Student: We are looking at a minibinder of 87 residues against the Bacteriophage T5 Orf172 DNA-binding domain-containing protein from Trichomonas vaginalis.

The target sequence is: MISVAFHGTRAYLIDKSLIPIVLLWLDPVVGYNFITYGSFDSERCSEGLLYIVQKPKDFNTKRYKIGRTYNITQRYDSTVNRVKVVFVNDMRAAETELLEKFEKMYGAPTKGKETFEVDEIDKAIKLFDEVAEKYM

The starting design is: SKLLDLFEDLDDEDDAKDVLREVIKIAKKEGMSKESIMLVVAIIAALVIELLKEKKLNLTFEDDDGETVTVIVEKEGDDSHVIISMN

Structure prediction before any mutation:
Amino acid sequence: MISVAFHGTRAYLIDKSLIPIVLLWLDPVVGYNFITYGSFDSERCSEGLLYIVQKPKDFNTKRYKIGRTYNITQRYDSTVNRVKVVFVNDMRAAETELLEKFEKMYGAPTKGKETFEVDEIDKAIKLFDEVAEKYM
Amino acid sequence: SKLLDLFEDLDDEDDAKDVLREVIKIAKKEGMSKESIMLVVAIIAALVIELLKEKKLNLTFEDDDGETVTVIVEKEGDDSHVIISMN
């Protein structure tokens, strides 16, 4: 124990009105999108990566996460199993269709909005590829 | 920006940790004191709990420098109580 035992711990009561101010300071684009649109959508490039991954906590289970990203290695470190990653020309449209198709095939997401219980991963990869082909 | 991507992909507690780690990285790059970094993280954690639609979060993670961060958030109406530790 180096010095003062009570350093490094703080308690706050945070009013939601502080959020836009701090966002603008952190990243003007993030703050602008939040204030203007109430969301984090942007006018950025539509091209990117569509993926199926499995996080270490879900290894040896039937739970898989689908999503999109501009950079898979920056988003997920090497501990994450990258089941399938493909380049698409409209990753937001591709992800929207993929989520719809996965929900139809596997039911509602098991946690959050993007994790599904997948019985046979090979069939899920086939569905993933069929959707991704539409946006290549 | 990476922060924008992280907010758009925010789905669970693991994603919340990724958001807060990136916030810490930005604040450190700007030369902020530890006290100021904790305040900024607390304010963003109040946003994160709202986006996740949760009543309470208890997160423990390491930042890029290996420092352990603990964030406990509990919603109370329009306010959020945040307890944060960085060691």

How does it sit?

Tutor: Binder helices 1 and 3 cover a hydrophobic patch around target L23, L26 and F40, while strand 3 pairs with the target's backbone at R10, Y12 and I14. Acidic binder residues face target K55, K57, K65 and R75. The complexes are all models, so every binding outcome is predicted rather than measured.

Student: Would L3R with L47R make the starting design better or worse at binding?

Tutor: Worse, by prediction. Binder L3 rests against target L26 and V30, whereas R3 only grazes Q74. R47 still reaches target I19 and F34 but trades L23 for F40, and the pose shifts. Charges probably suit this greasy surface poorly, though either mutation could be responsible.

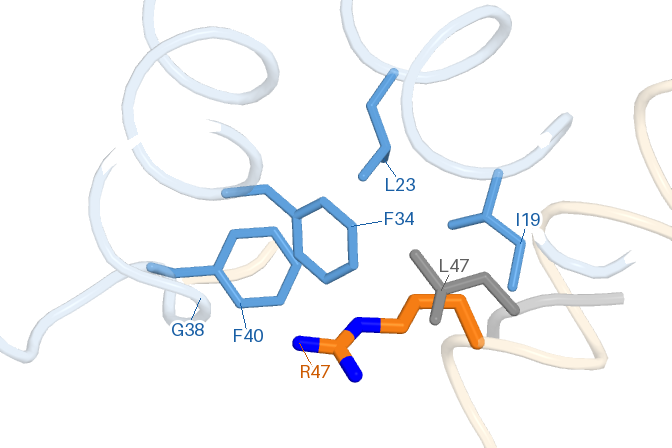
L47R beside target I19, L23, F34 and F40, with the old side chain gray, the new one orange and target residues blue. The close-ups each come from a single predicted structure, whose polar contacts are dashed; the description keeps to bonds found in a majority of the models.

Student: Does the E30K, M32E mutant retain, exceed or fall short of the starting design's binding?

Tutor: It is predicted to exceed it, and becomes the current lead. Both positions, at the end of helix 2 and in the following loop, stay against target W25. K30 adds a hydrogen bond to that residue's backbone, and binder A27 and V40 now touch W25 too. A snugger fit there may explain the gain, but the two mutations are not separated.

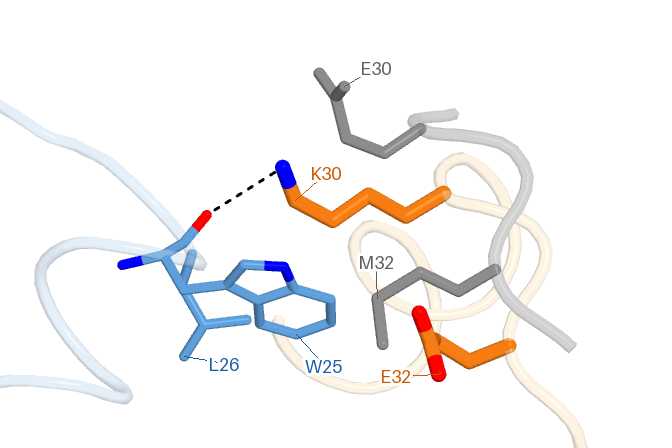
E30K and M32E near target W25 and L26.

Student: Will I43H let the binder engage the target more strongly?

Tutor: No, about as strongly in the model, so I43 stays. From helix 3, histidine keeps isoleucine's contacts with target I14, I19 and V22 and also touches L18. Its ring apparently fills the space well enough despite being more polar.

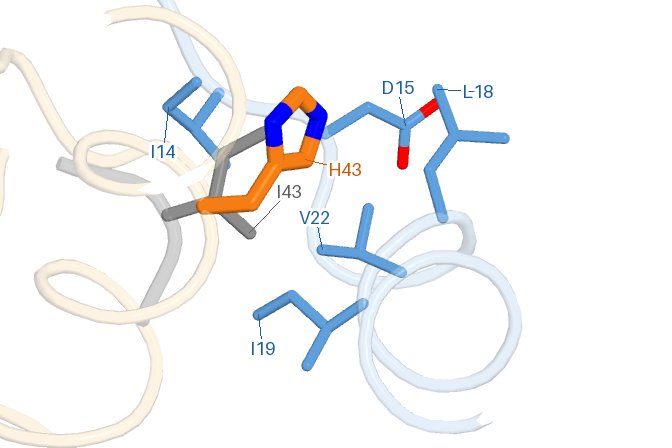
I43H among target I14, L18, I19 and V22.

Student: Is D14L with D79E enhancing, neutral or detrimental for affinity?

Tutor: Detrimental, as computed. Binder D14, in helix 2, forms salt bridges with target K55 and K57, which leucine cannot. In strand 3, position 79 gives up a hydrogen bond to the target's M1 backbone and lies against L13, close to the like-charged target D15. Either change could cost something.

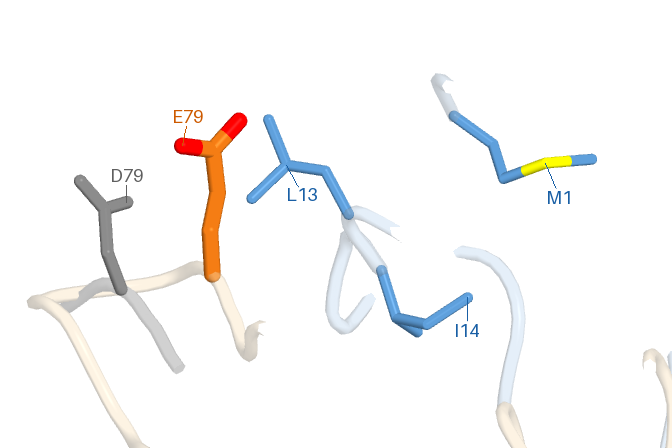
D79E near target M1, L13 and I14.

Student: How would you describe the impact of D79N alone?

Tutor: Negligible, the prediction suggests, and it is not kept. Asparagine also exchanges the M1 hydrogen bond for contact with target L13. Neither that bond nor the negative charge seems essential.

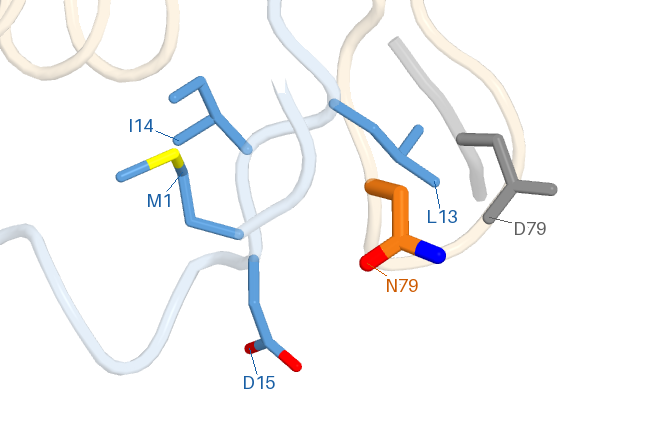
D79N with target M1, L13, I14 and D15.

Student: Hypothetically, would E50Q leave this binder worse at holding the target, or better?

Tutor: Neither, according to the model, so the current lead stands. Binder E50, in helix 3, forms a salt bridge with target K16, while glutamine finds no lasting partner. That bridge appears to contribute little.

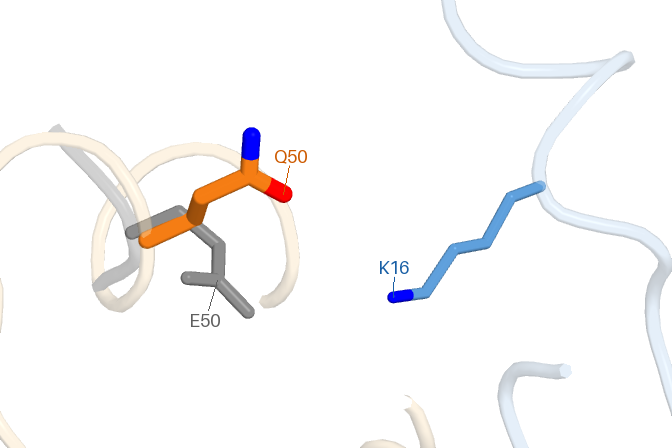
E50Q and target K16.

Student: How does D14A with A27K measure up to the current lead?

Tutor: It falls short in predicted binding. Alanine loses the salt bridges to target K55 and K57. In helix 2, K27 touches target L26 where A27 touched W25, and binder K30 and V40 stop packing against W25. Both mutants that remove D14 fare worse, which suggests its charge matters, though each carries a second mutation.

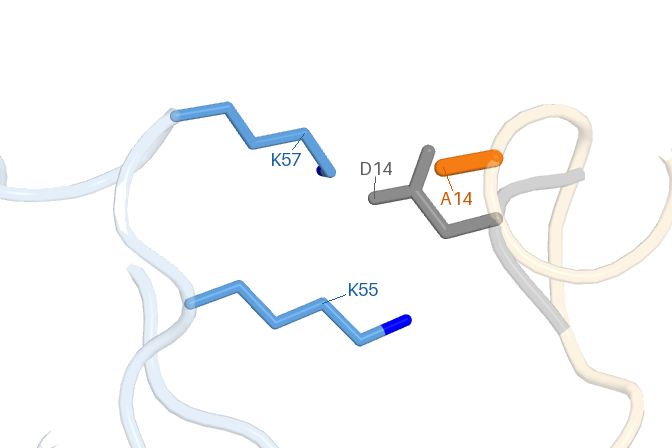
D14A facing target K55 and K57.

Student: Will K17E with E50D strengthen the interaction?

Tutor: Yes, it is predicted to, and this mutant becomes the current lead. Binder K17, in helix 2, has no stable target contact, whereas E17 forms salt bridges with target K57 and K111. D50 keeps the bridge to target K16. Reversing the charge beside a basic patch is a plausible explanation, but the gain belongs to the pair.

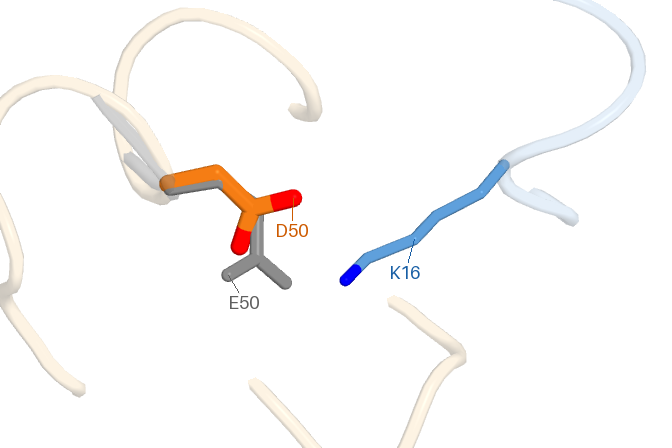
E50D beside target K16, with the old binder laid onto the new pose.

Student: How would you classify V82Q?

Tutor: Neutral for modeled affinity, and it is not carried forward. Binder V82, in strand 3, makes a backbone hydrogen bond with target Y12. Q82 only brushes target Y12, L13 and I14, and binder S80 loses its backbone bond to I14. The contacts don't explain why this costs so little.

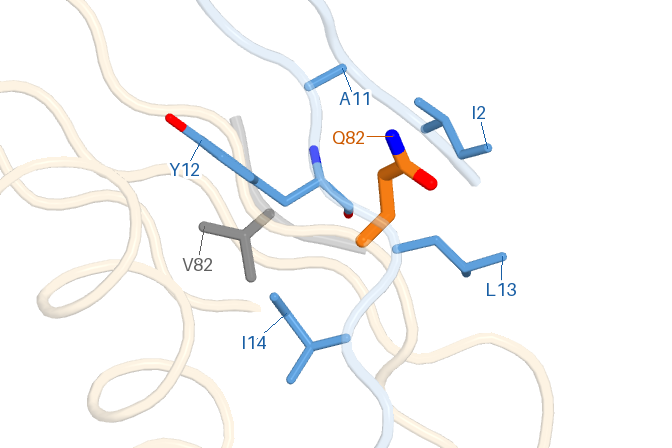
V82Q alongside target A11, Y12, L13 and I14.

Student: What impact does D5E have?

Tutor: A positive one, by prediction, making it the current lead. In helix 1, both acids form a salt bridge with target R44. Aspartate also hydrogen-bonds to target Q74, whereas glutamate bonds to T69 and the Y70 backbone and lies against R75. The extra methylene probably brings these partners within reach.

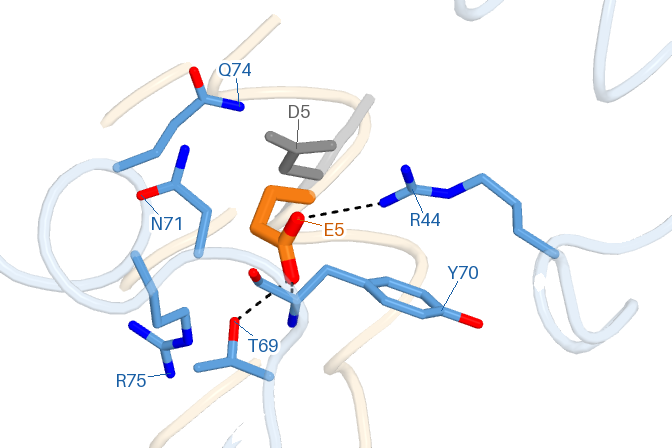
D5E among target R44, T69, Y70, Q74 and R75.

Student: Would D18E with I43M bind better or worse?

Tutor: Worse, the model predicts. Binder D18, in helix 2, bridges target K55 and R75, but E18 keeps only R75. M43 holds target L18, I19 and V22 while losing I14. Both positions shed contacts, so the loss cannot be pinned on one.

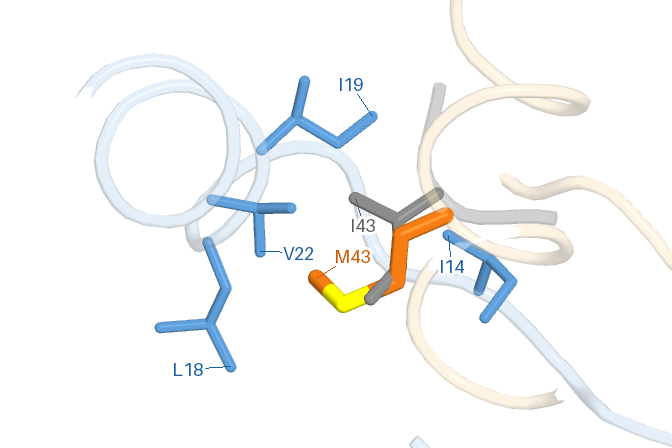
I43M with target I14, L18, I19 and V22.

Student: Does E5Q with L39A retain, exceed or fall short of the current lead's binding?

Tutor: It is expected to retain it, and the current lead stays. Q5 loses the R44 salt bridge and the Y70 bond, but still reaches target T69 and R75. In helix 3, A39 gives up leucine's contact with target Y12. Glutamine is as long as glutamate, so reach may matter more than charge at position 5, although L39A clouds the comparison.

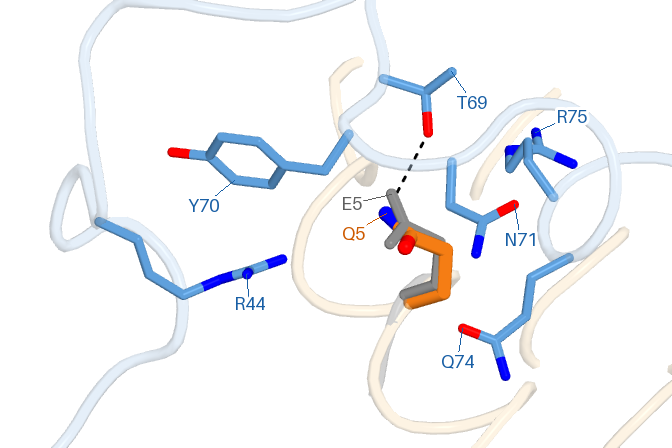
E5Q near target R44, T69, Y70, Q74 and R75.

Student: Will A46S make the binder hold more strongly?

Tutor: No, predicted binding is about the same, so alanine stays. This helix 3 position touches target I2 as serine, and I14 as alanine. Serine is probably small enough to fit without much disturbance.

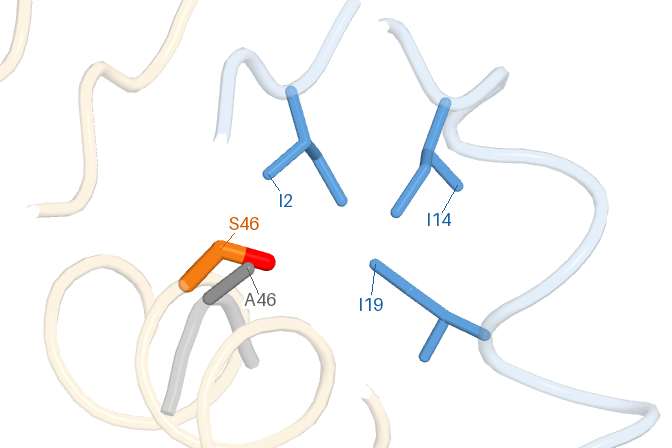
A46S near target I2, I14 and I19.

Student: Is E17I enhancing, neutral or detrimental?

Tutor: Detrimental, in the prediction. In the current lead's model, binder E17 only grazes target K57. Isoleucine makes no lasting contact, the pose shifts, and binder D9 loses its bonds to target R68 and T69. So slight a contact hardly explains the drop, but longer-range attraction to the basic patch might.

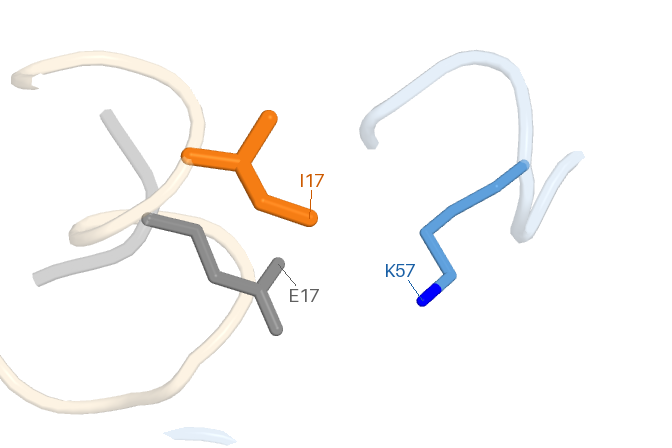
E17I and target K57.

Student: And the impact of E5D with I43M?

Tutor: Negative, as modeled. D5 keeps target R44 but returns to Q74, giving up T69, Y70 and R75. This time M43 touches the same target residues as isoleucine. Aspartate has already fared worse than glutamate here, so the shortening could be enough, while methionine's share is unknown.

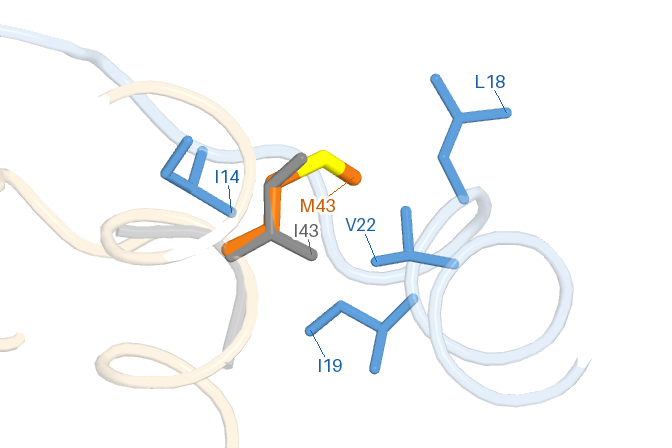
I43M amid target I14, L18, I19 and V22.

Student: Would K2E with E5D be better or worse?

Tutor: Worse, by the computed result. Position 2, in helix 1, rests against target Q74 with either charge. D5 is left with a hydrogen bond to Q74, losing even the R44 bridge. This again fits a preference for length at position 5, but does not isolate K2E.

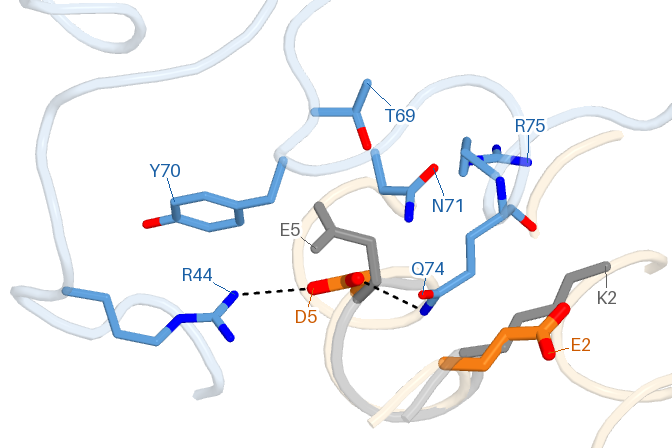
E5D and K2E near target R44, T69, Y70, Q74 and R75.

Student: How does M38I compare with the current lead?

Tutor: It retains the predicted binding and is not adopted. In helix 3, methionine touches target T9 and R10, and isoleucine only R10. Binder I84 gains contact with target R10 and Y12, which may compensate.

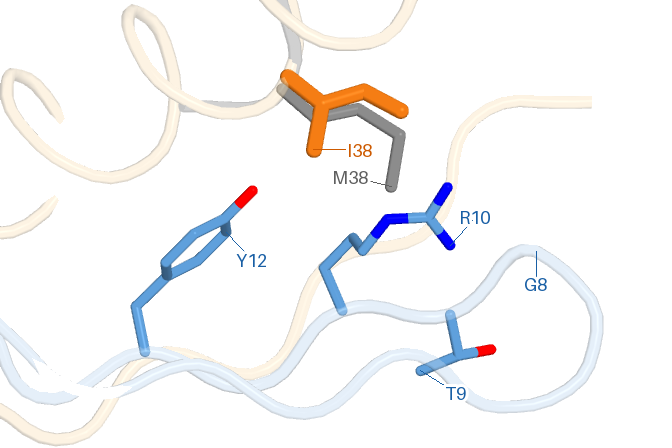
M38I beside target T9, R10 and Y12.

Student: Will E17Y let the binder engage more strongly?

Tutor: No, far less strongly in the prediction. Tyrosine loses the light touch on target K57 and finds no stable partner. The pose shifts, and binder E8 and D9 lose hydrogen bonds to target R68 and T69. As with isoleucine, removing the charge may matter, but the local contacts don't explain so large a drop.

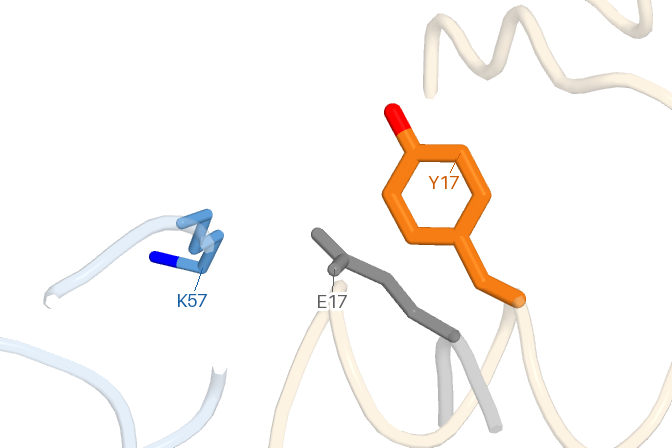
E17Y and target K57.

Student: Which design comes out best overall?

Tutor: The one carrying D5E, K17E, E30K, M32E and E50D. It is predicted to bind far better than the start, with a confidently modeled interface.

Its sequence is: SKLLELFEDLDDEDDAEDVLREVIKIAKKKGESKESIMLVVAIIAALVIDLLKEKKLNLTFEDDDGETVTVIVEKEGDDSHVIISMN

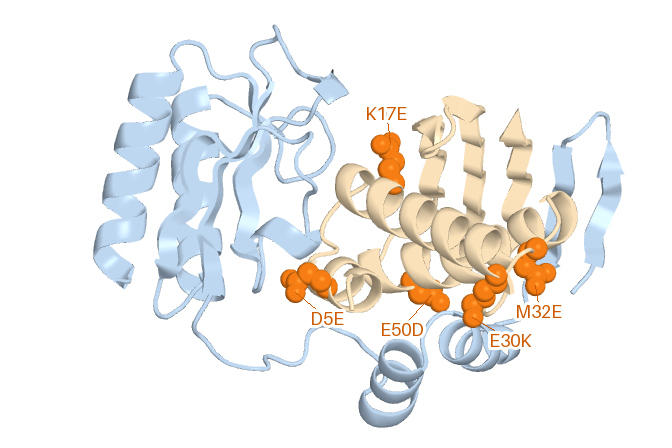
The final complex, with the target pale blue, the binder pale orange and side chains that differ from the start as orange spheres.

Student: So what does this target want from a binder?

Tutor: The predictions favor a hydrophobic center with an acidic flank. Binder L3, L4, F7, I43, I44 and L47 cover the patch from target I19 to F40, and strand 3 pairs with the target's backbone. Acids at binder 9, 14, 15 and 18 meet target K55, K57, K65, R68 and R75. Position 5 favors a long polar side chain, position 17 favors glutamate, and K30 with E32 suits target W25. Binder positions 38, 46, 50, 79 and 82 tolerate the single substitutions tried, and 43 accepts histidine.

The predictions argue against aspartate at 5 and isoleucine or tyrosine at 17. Less certainly, since those mutations come in pairs, they also disfavor removing the acid at 14 or putting arginines into the hydrophobic center.